# Reading a minibinder interface on a mite glutathione peroxidase

A tryptophan in a surface loop is the landmark of this site, with a phenylalanine-bearing stretch of loop nearby. The target is glutathione peroxidase from Psoroptidia, possibly just one domain of it, and the binder is a 75-residue, three-helix miniprotein.

Target: MSGDSDWKSKETIYDFSAKDIDGNDVSMEKYKGHPLLVVNVATHCGLTKANYKQLNELYDQFEEKGLKIAAFPCNQFGGQEPGCDVEIKEFIKKNGVRFDMFAKIDVNGDSAHPMYKWLKAKQHGFLGFDGIKWNFTKFLVNKEGRAIKRYAPTVEPKNIEPDIVNIL

Starting binder: EELNEESEAEMREFAELLLKEFKDNGMDLSDPGDREKFLEFIADILADFHDDGMSEEIVEEFREEFKRVLREAAQ

Predicted complex (target, then binder):
Amino acid sequence: MSGDSDWKSKETIYDFSAKDIDGNDVSMEKYKGHPLLVVNVATHCGLTKANYKQLNELYDQFEEKGLKIAAFPCNQFGGQEPGCDVEIKEFIKKNGVRFDMFAKIDVNGDSAHPMYKWLKAKQHGFLGFDGIKWNFTKFLVNKEGRAIKRYAPTVEPKNIEPDIVNIL
Amino acid sequence: EELNEESEAEMREFAELLLKEFKDNGMDLSDPGDREKFLEFIADILADFHDDGMSEEIVEEFREEFKRVLREAAQ
């Protein structure tokens, strides 16, 4: 009873935790005081190459100014993240990913991670539909842990830069 | 009431994204059979959106946009 609706009462992203790619429980409190970009990702999507490249570039440019990026592998869109955590780690190494990778989760439906249920409710989606539509949907979270903007899959990471600069 | 320009643009951009995903998997949109496969692919996605709360009205708007994008690409 309380677990299924507990996320509704949370004020900031810092009230959540998730498993990282190594299987460790990580509190989102690690991101306190930092702008945070949250992205659901996939290794086998047509958007993968450009998004990972540009996410790396944003991180390289803004890490020293406080930007954090948290990526959540998800297989719900076209089955384009089929690999286990080991295979995803190999992709991370091959592509020089330096930002934070989490364990694979669901983002839609009853099985969605509570943090994603919260994000979707805080930043409403398209025409009353809050669901995640595809791989590489982004949420921008300010230094106080509040979700302030949601970006469709087609918005490339480089185009989020002005909004990141505004909340550094 | 009318869809605003931002909503129409987002709907078209998403339709074009999924069409590109389909083409990148080697489908030939000049082939009627492959066009039918694209429509089946879209139907599955829209069913998932409906199950996750998208209204029937918006589902139909998306369906029509996918058909429009497909028609334009086949020319």

All structures and binding effects here are computed, not measured, and may be mistaken. Mutations are always in the binder, and each design is built on and compared with the incumbent, the best design so far.

## F14->Q

F14->Q is predicted to weaken binding sharply. In helix 1, F14 lies against the target's K133 and W134, whereas the glutamine design has no reliable pose. A flat, nonpolar ring probably suits the indole and the lysine's carbon chain much better than an amide does.

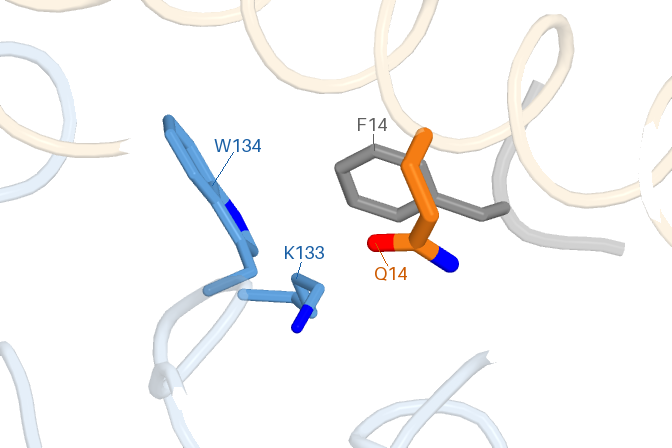
F14->Q beside target K133 and W134, with the old side chain gray, the new one orange and target residues blue. These views use one predicted model apiece and draw its polar contacts as dashes; the text counts only contacts that most of the models share.

## E10->M

With E10->M, predicted affinity is far lower. This helix 1 glutamate touches target F126 and A152 and forms a salt bridge with K133. Methionine cannot pair with a charge, which may be why the model finds no convincing complex.

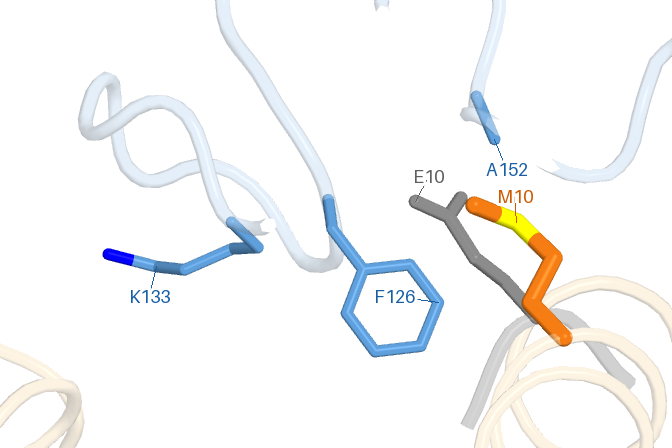
E10->M with target F126, K133 and A152.

## M54->F

M54->F makes the design much less likely to bind, by the model. M54 rests on target F129 from the loop after helix 2. No dependable pose emerges with phenylalanine, perhaps because a rigid ring cannot fit where a flexible chain does.

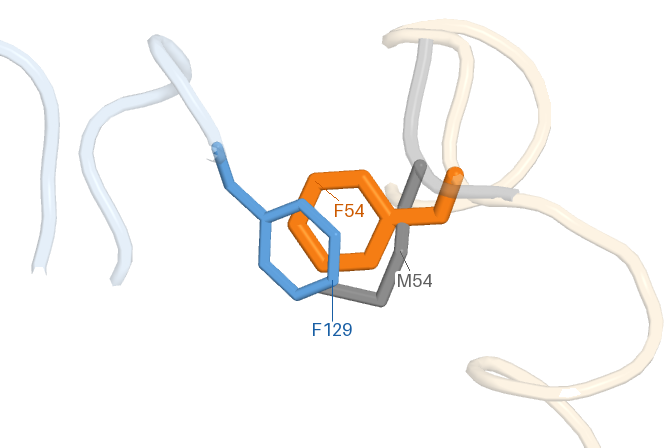
M54->F next to target F129.

## S7->D and D24->G

The design with S7->D and D24->G is expected to be a stronger binder and becomes the incumbent. In helix 1, S7 touches target F126 and L127, while D7 touches only F126. Position 24 has no lasting contact either way. The contacts don't explain the gain, and neither mutation can claim it alone.

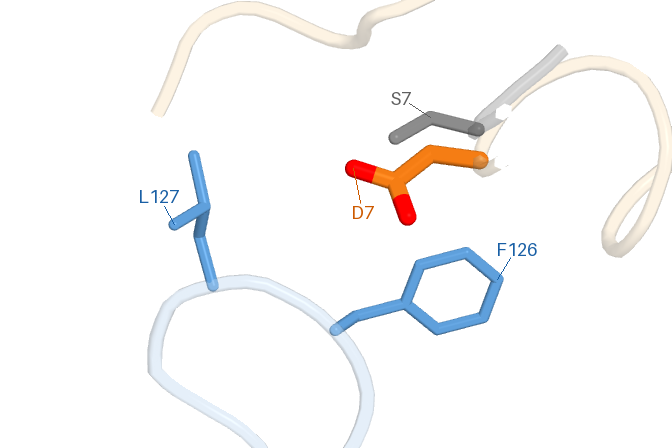
S7->D near target F126 and L127.

## E21->D

E21->D is predicted to weaken binding, so the incumbent stays. Both helix 1 acids hydrogen-bond to the target's Q80 and the backbone of G46, but the shorter aspartate loses the packing against C45. That could be the cost in this particular background.

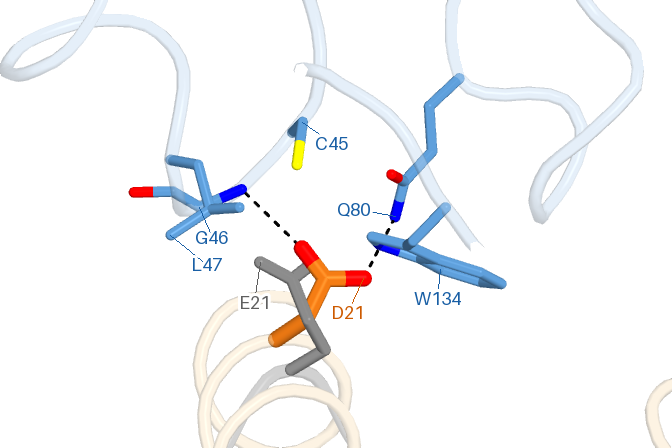
E21->D among target C45, G46, L47, Q80 and W134.

## L17->T and L18->E

Together, L17->T and L18->E give a much lower predicted affinity. Both helix 1 leucines touch target W134, and L17 also meets L47 and T154. The variant cannot be placed with confidence. Polar replacements probably strip away the tryptophan's nonpolar cover, though their separate effects are unknown.

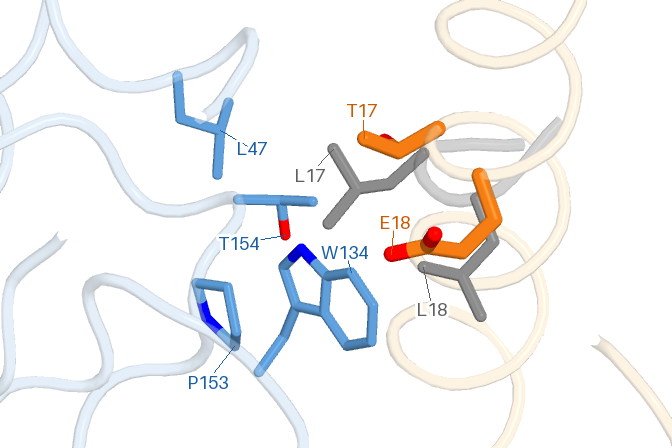
L17->T and L18->E laid onto the earlier design's pose, with target L47, W134, P153 and T154.

## L17->E

L17->E alone is predicted to bind far more weakly. Leucine's contacts with target L47, W134 and T154 give way to no trustworthy pose at all. Burying a carboxylate on this largely nonpolar patch is likely expensive.

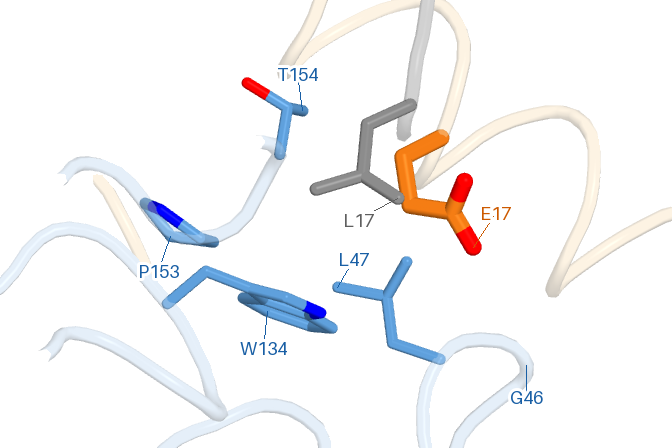
L17->E with target G46, L47, W134, P153 and T154.

## L18->G and F49->Y

Combining L18->G and F49->Y lowers predicted affinity. In helix 2, Y49 keeps the phenylalanine's packing on target F129 and K133 and adds a hydrogen bond to the K133 backbone. G18, however, loses touch with W134. That loss, along with glycine's poor helix propensity, plausibly outweighs the new bond, but neither mutation is tested alone.

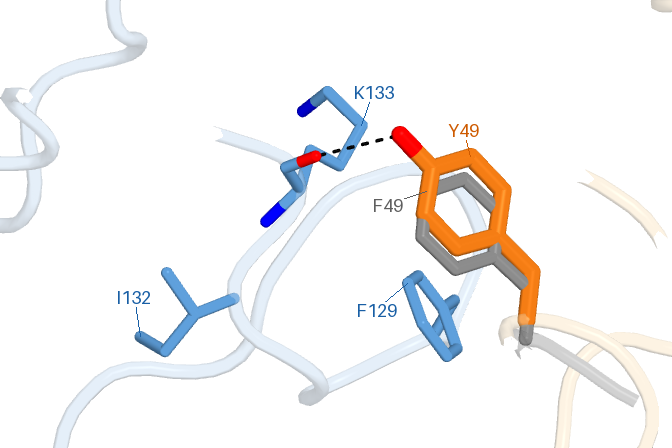
F49->Y beside target F129, I132 and K133.

## I45->W

I45->W is expected to be a much weaker binder. I45 reaches from helix 2 to target W134, and with tryptophan there the model settles on no clear arrangement. The space probably cannot hold so large a side chain.

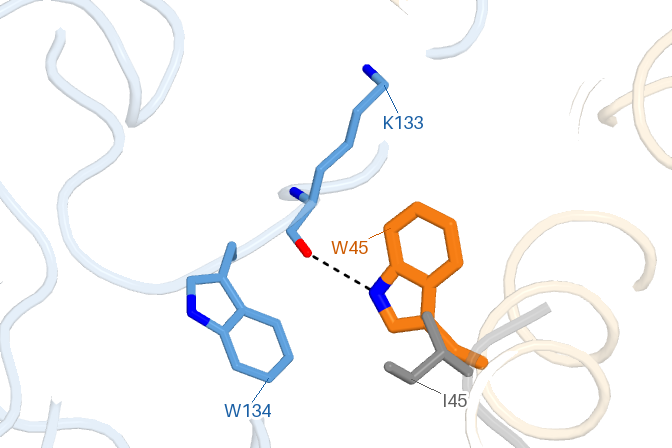
I45->W near target K133 and W134.

## D52->L

D52->L is predicted to strengthen binding and is carried forward. In the incumbent, this helix 2 aspartate hydrogen-bonds to the target's G109 backbone and forms a salt bridge with K120. Leucine trades those for packing against N108 and F129. Water competes for exposed polar groups, so covering an aromatic ring may be worth more here.

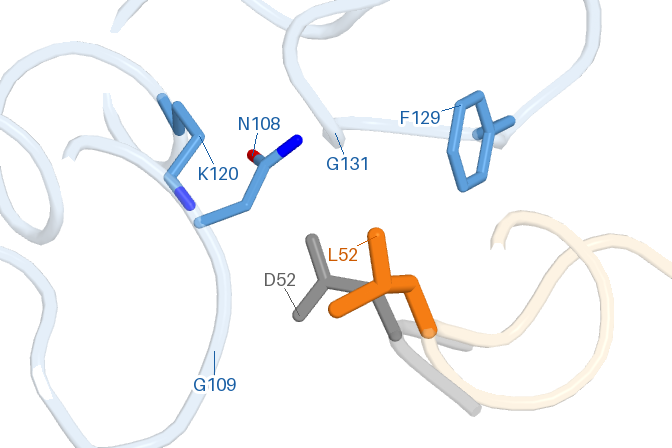
D52->L with target N108, G109, K120, F129 and G131.

## F62->Y

With F62->Y, the design is more likely to bind, by the model, and takes over as incumbent. Either ring sits against target F126 from helix 3, and the hydroxyl shows no hydrogen bond to the target. Elsewhere, binder E21 gains contact with W134, so a subtle shift in seating may be responsible.

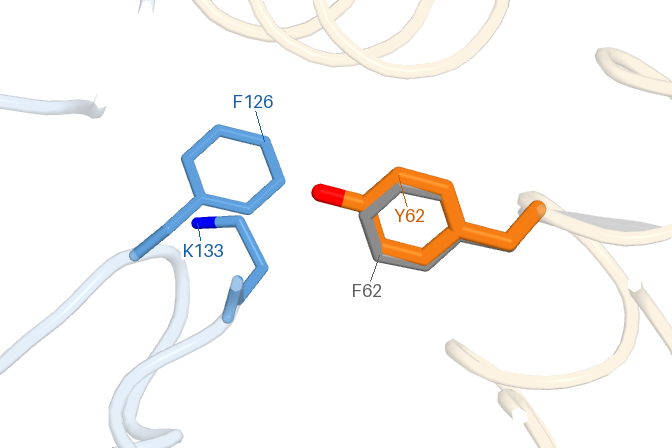
F62->Y beside target F126 and K133.

## D7->S, E21->I, F49->I and L52->H

Predicted affinity drops steeply with D7->S, E21->I, F49->I and L52->H, and no credible pose remains. In the incumbent, D7 touches target F126 and L127, E21 hydrogen-bonds to G46 and Q80, F49 covers F129 and K133, and L52 meets N108 and F129. Isoleucine offers neither those hydrogen bonds nor a ring, and histidine is more polar than leucine. Any of these could contribute.

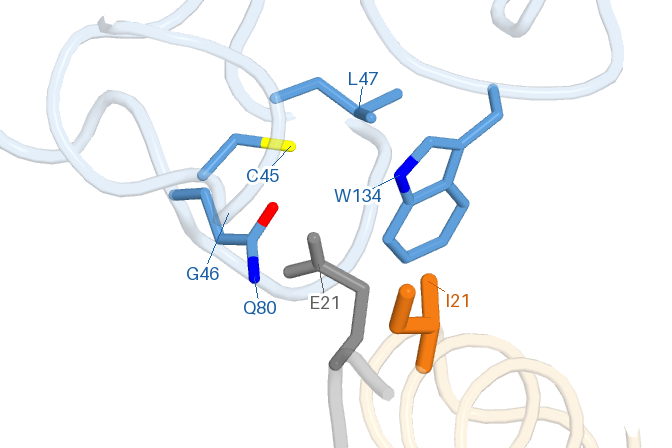
E21->I among target C45, G46, L47, Q80 and W134.

## D7->Y, E10->L, F49->W and G53->Y

The set D7->Y, E10->L, F49->W and G53->Y is predicted to bind much more weakly, without a well-defined complex. Position 10 again loses the charge that pairs with target K133. Large rings also arrive at position 7, by target F126 and L127, and at 49 and loop position 53, by F129. Crowding and the missing acid are both suspects.

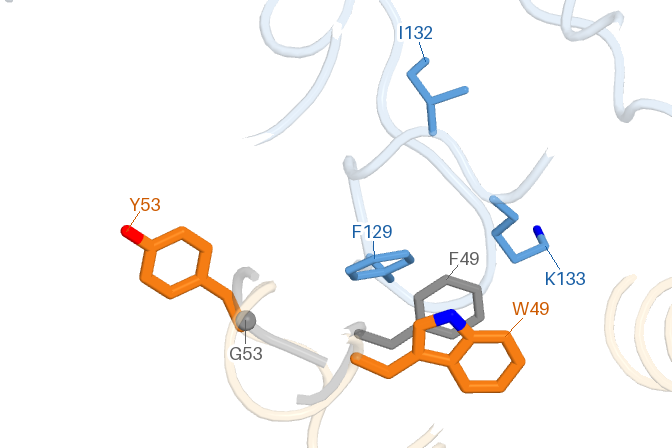
F49->W and G53->Y laid onto the earlier design's pose, with target F129, I132 and K133.

## E1->L

E1->L gives a higher predicted affinity and joins the incumbent. Neither residue at the binder's N-terminus stays in contact with the target, and the only interface change is that binder D7 loses target L127. The contacts leave this gain unexplained.

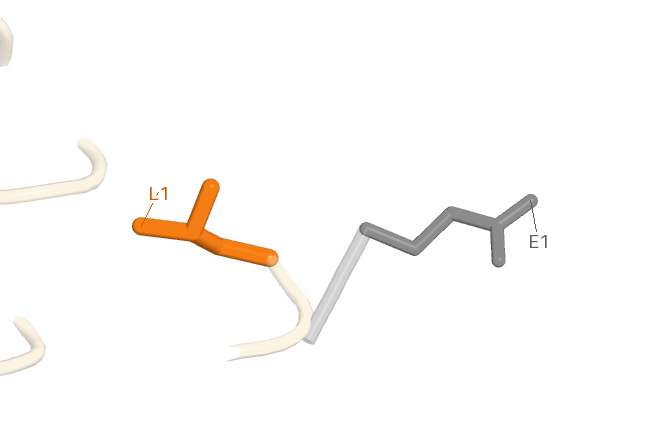
E1->L, with no target residue close enough to be drawn.

## E13->A, L18->I, E21->D and E56->D

The design carrying E13->A, L18->I, E21->D and E56->D is predicted to bind more tightly, and all four are kept. In helix 1, A13 gives up a hydrogen bond to target T154 but still packs there, and I18 retains contact with W134. Position 56, in helix 3, stays clear of the target.

D21 keeps the hydrogen bonds to target G46 and Q80 and the packing on W134. It adds a hydrogen bond to W134 and packing against C45 and L47. Binder L17 moves from W134 to P153, and binder K20 picks up L47. Since E21->D alone lowered predicted affinity earlier, its value apparently depends on its surroundings, and no single mutation gets the credit.

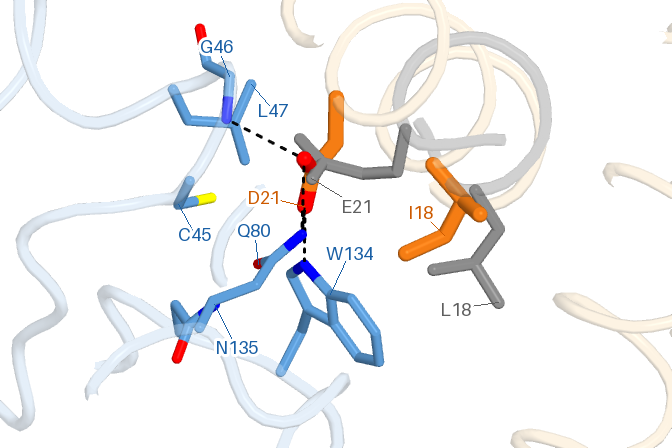
E21->D and L18->I with target C45, G46, L47, Q80, W134 and N135.

## D7->E, M11->F, G24->S and M54->A

Predicted affinity is essentially unchanged by D7->E, M11->F, G24->S and M54->A, so the incumbent stands. In helix 1, E7 and F11 keep target F126 and add L127, while S24 only grazes C45 and G46. A54 still reaches F129, suggesting that this position tolerates less bulk.

Binder E10 gains a hydrogen bond to target T154, and binder Y62 reaches K133. Meanwhile, binder L3, K20 and D21 lose target L127, L47 and C45, respectively. Gains and losses may simply cancel.

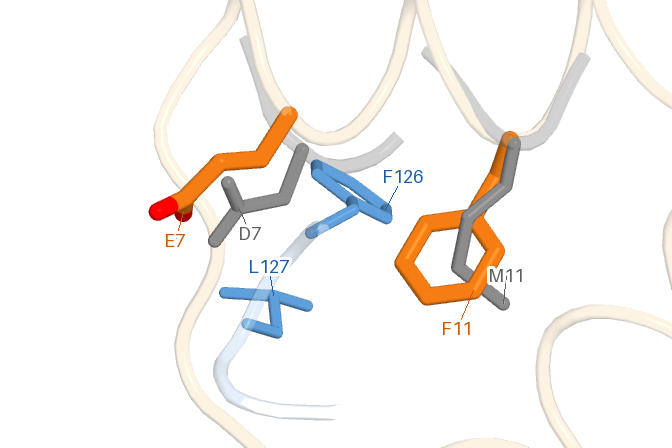
D7->E and M11->F beside target F126 and L127.

## M11->R and G53->V

M11->R with G53->V is expected to make a far weaker binder. M11 lies against target F126, but arginine makes no stable contact. Position 53 just brushes F129 either way.

The surroundings rearrange: binder L52, M54 and I58 gain target G131, K133 and F129, while binder L3, F49 and L52 lose L127, F129 and N108. A charge beside F126 is a plausible cause, though valine could also strain a loop that had glycine.

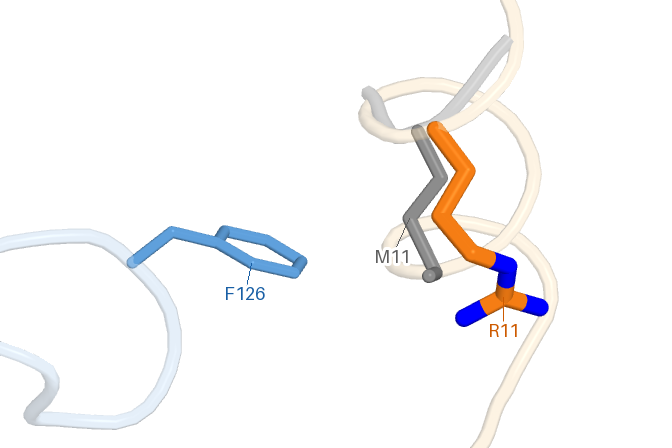
M11->R near target F126.

## What this target wants

The best design overall is the incumbent established by E13->A, L18->I, E21->D and E56->D, which also carries E1->L, S7->D, D24->G, D52->L and F62->Y. Its modelled interface is confident, and its predicted affinity is far higher than the starting binder's.

Final binder: LELNEEDEAEMRAFAELILKDFKGNGMDLSDPGDREKFLEFIADILADFHDLGMSDEIVEEYREEFKRVLREAAQ

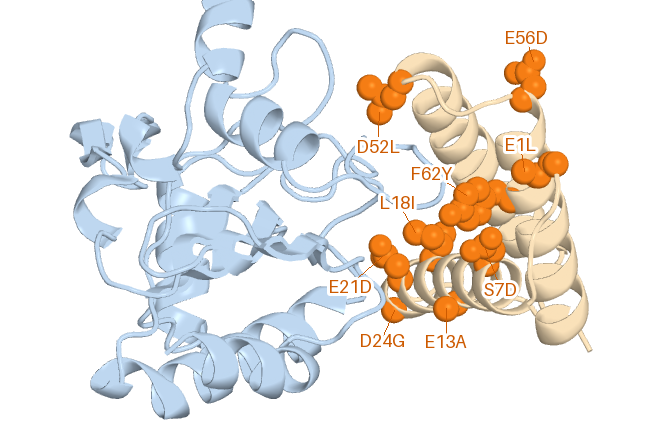
The whole final complex, with the target pale blue, the binder pale orange and side chains that differ from the start as orange spheres.

The predictions favor a fitted, nonpolar surround for target W134, supplied by binder F14, I18, F41 and I45, with L17 alongside on target L47, P153 and T154. They favor an aromatic at 14, a nonpolar side chain at 17 and, less certainly, an aliphatic one at 18.

Around target F126, L127 and F129, the model prefers mostly hydrophobic partners: methionine or perhaps phenylalanine at binder position 11, tyrosine at 62, phenylalanine at 49, leucine at 52, and a flexible or small side chain at 54.

Two binder acids look worth keeping. Position 21 hydrogen-bonds to target G46 and Q80, with the better length depending on context. Glutamate is favored at 10, although its salt bridge to target K133 is absent from the final model. The predictions argue against polar residues at 14 and 17, bulky rings at 45 and 54, and probably a charge at 11.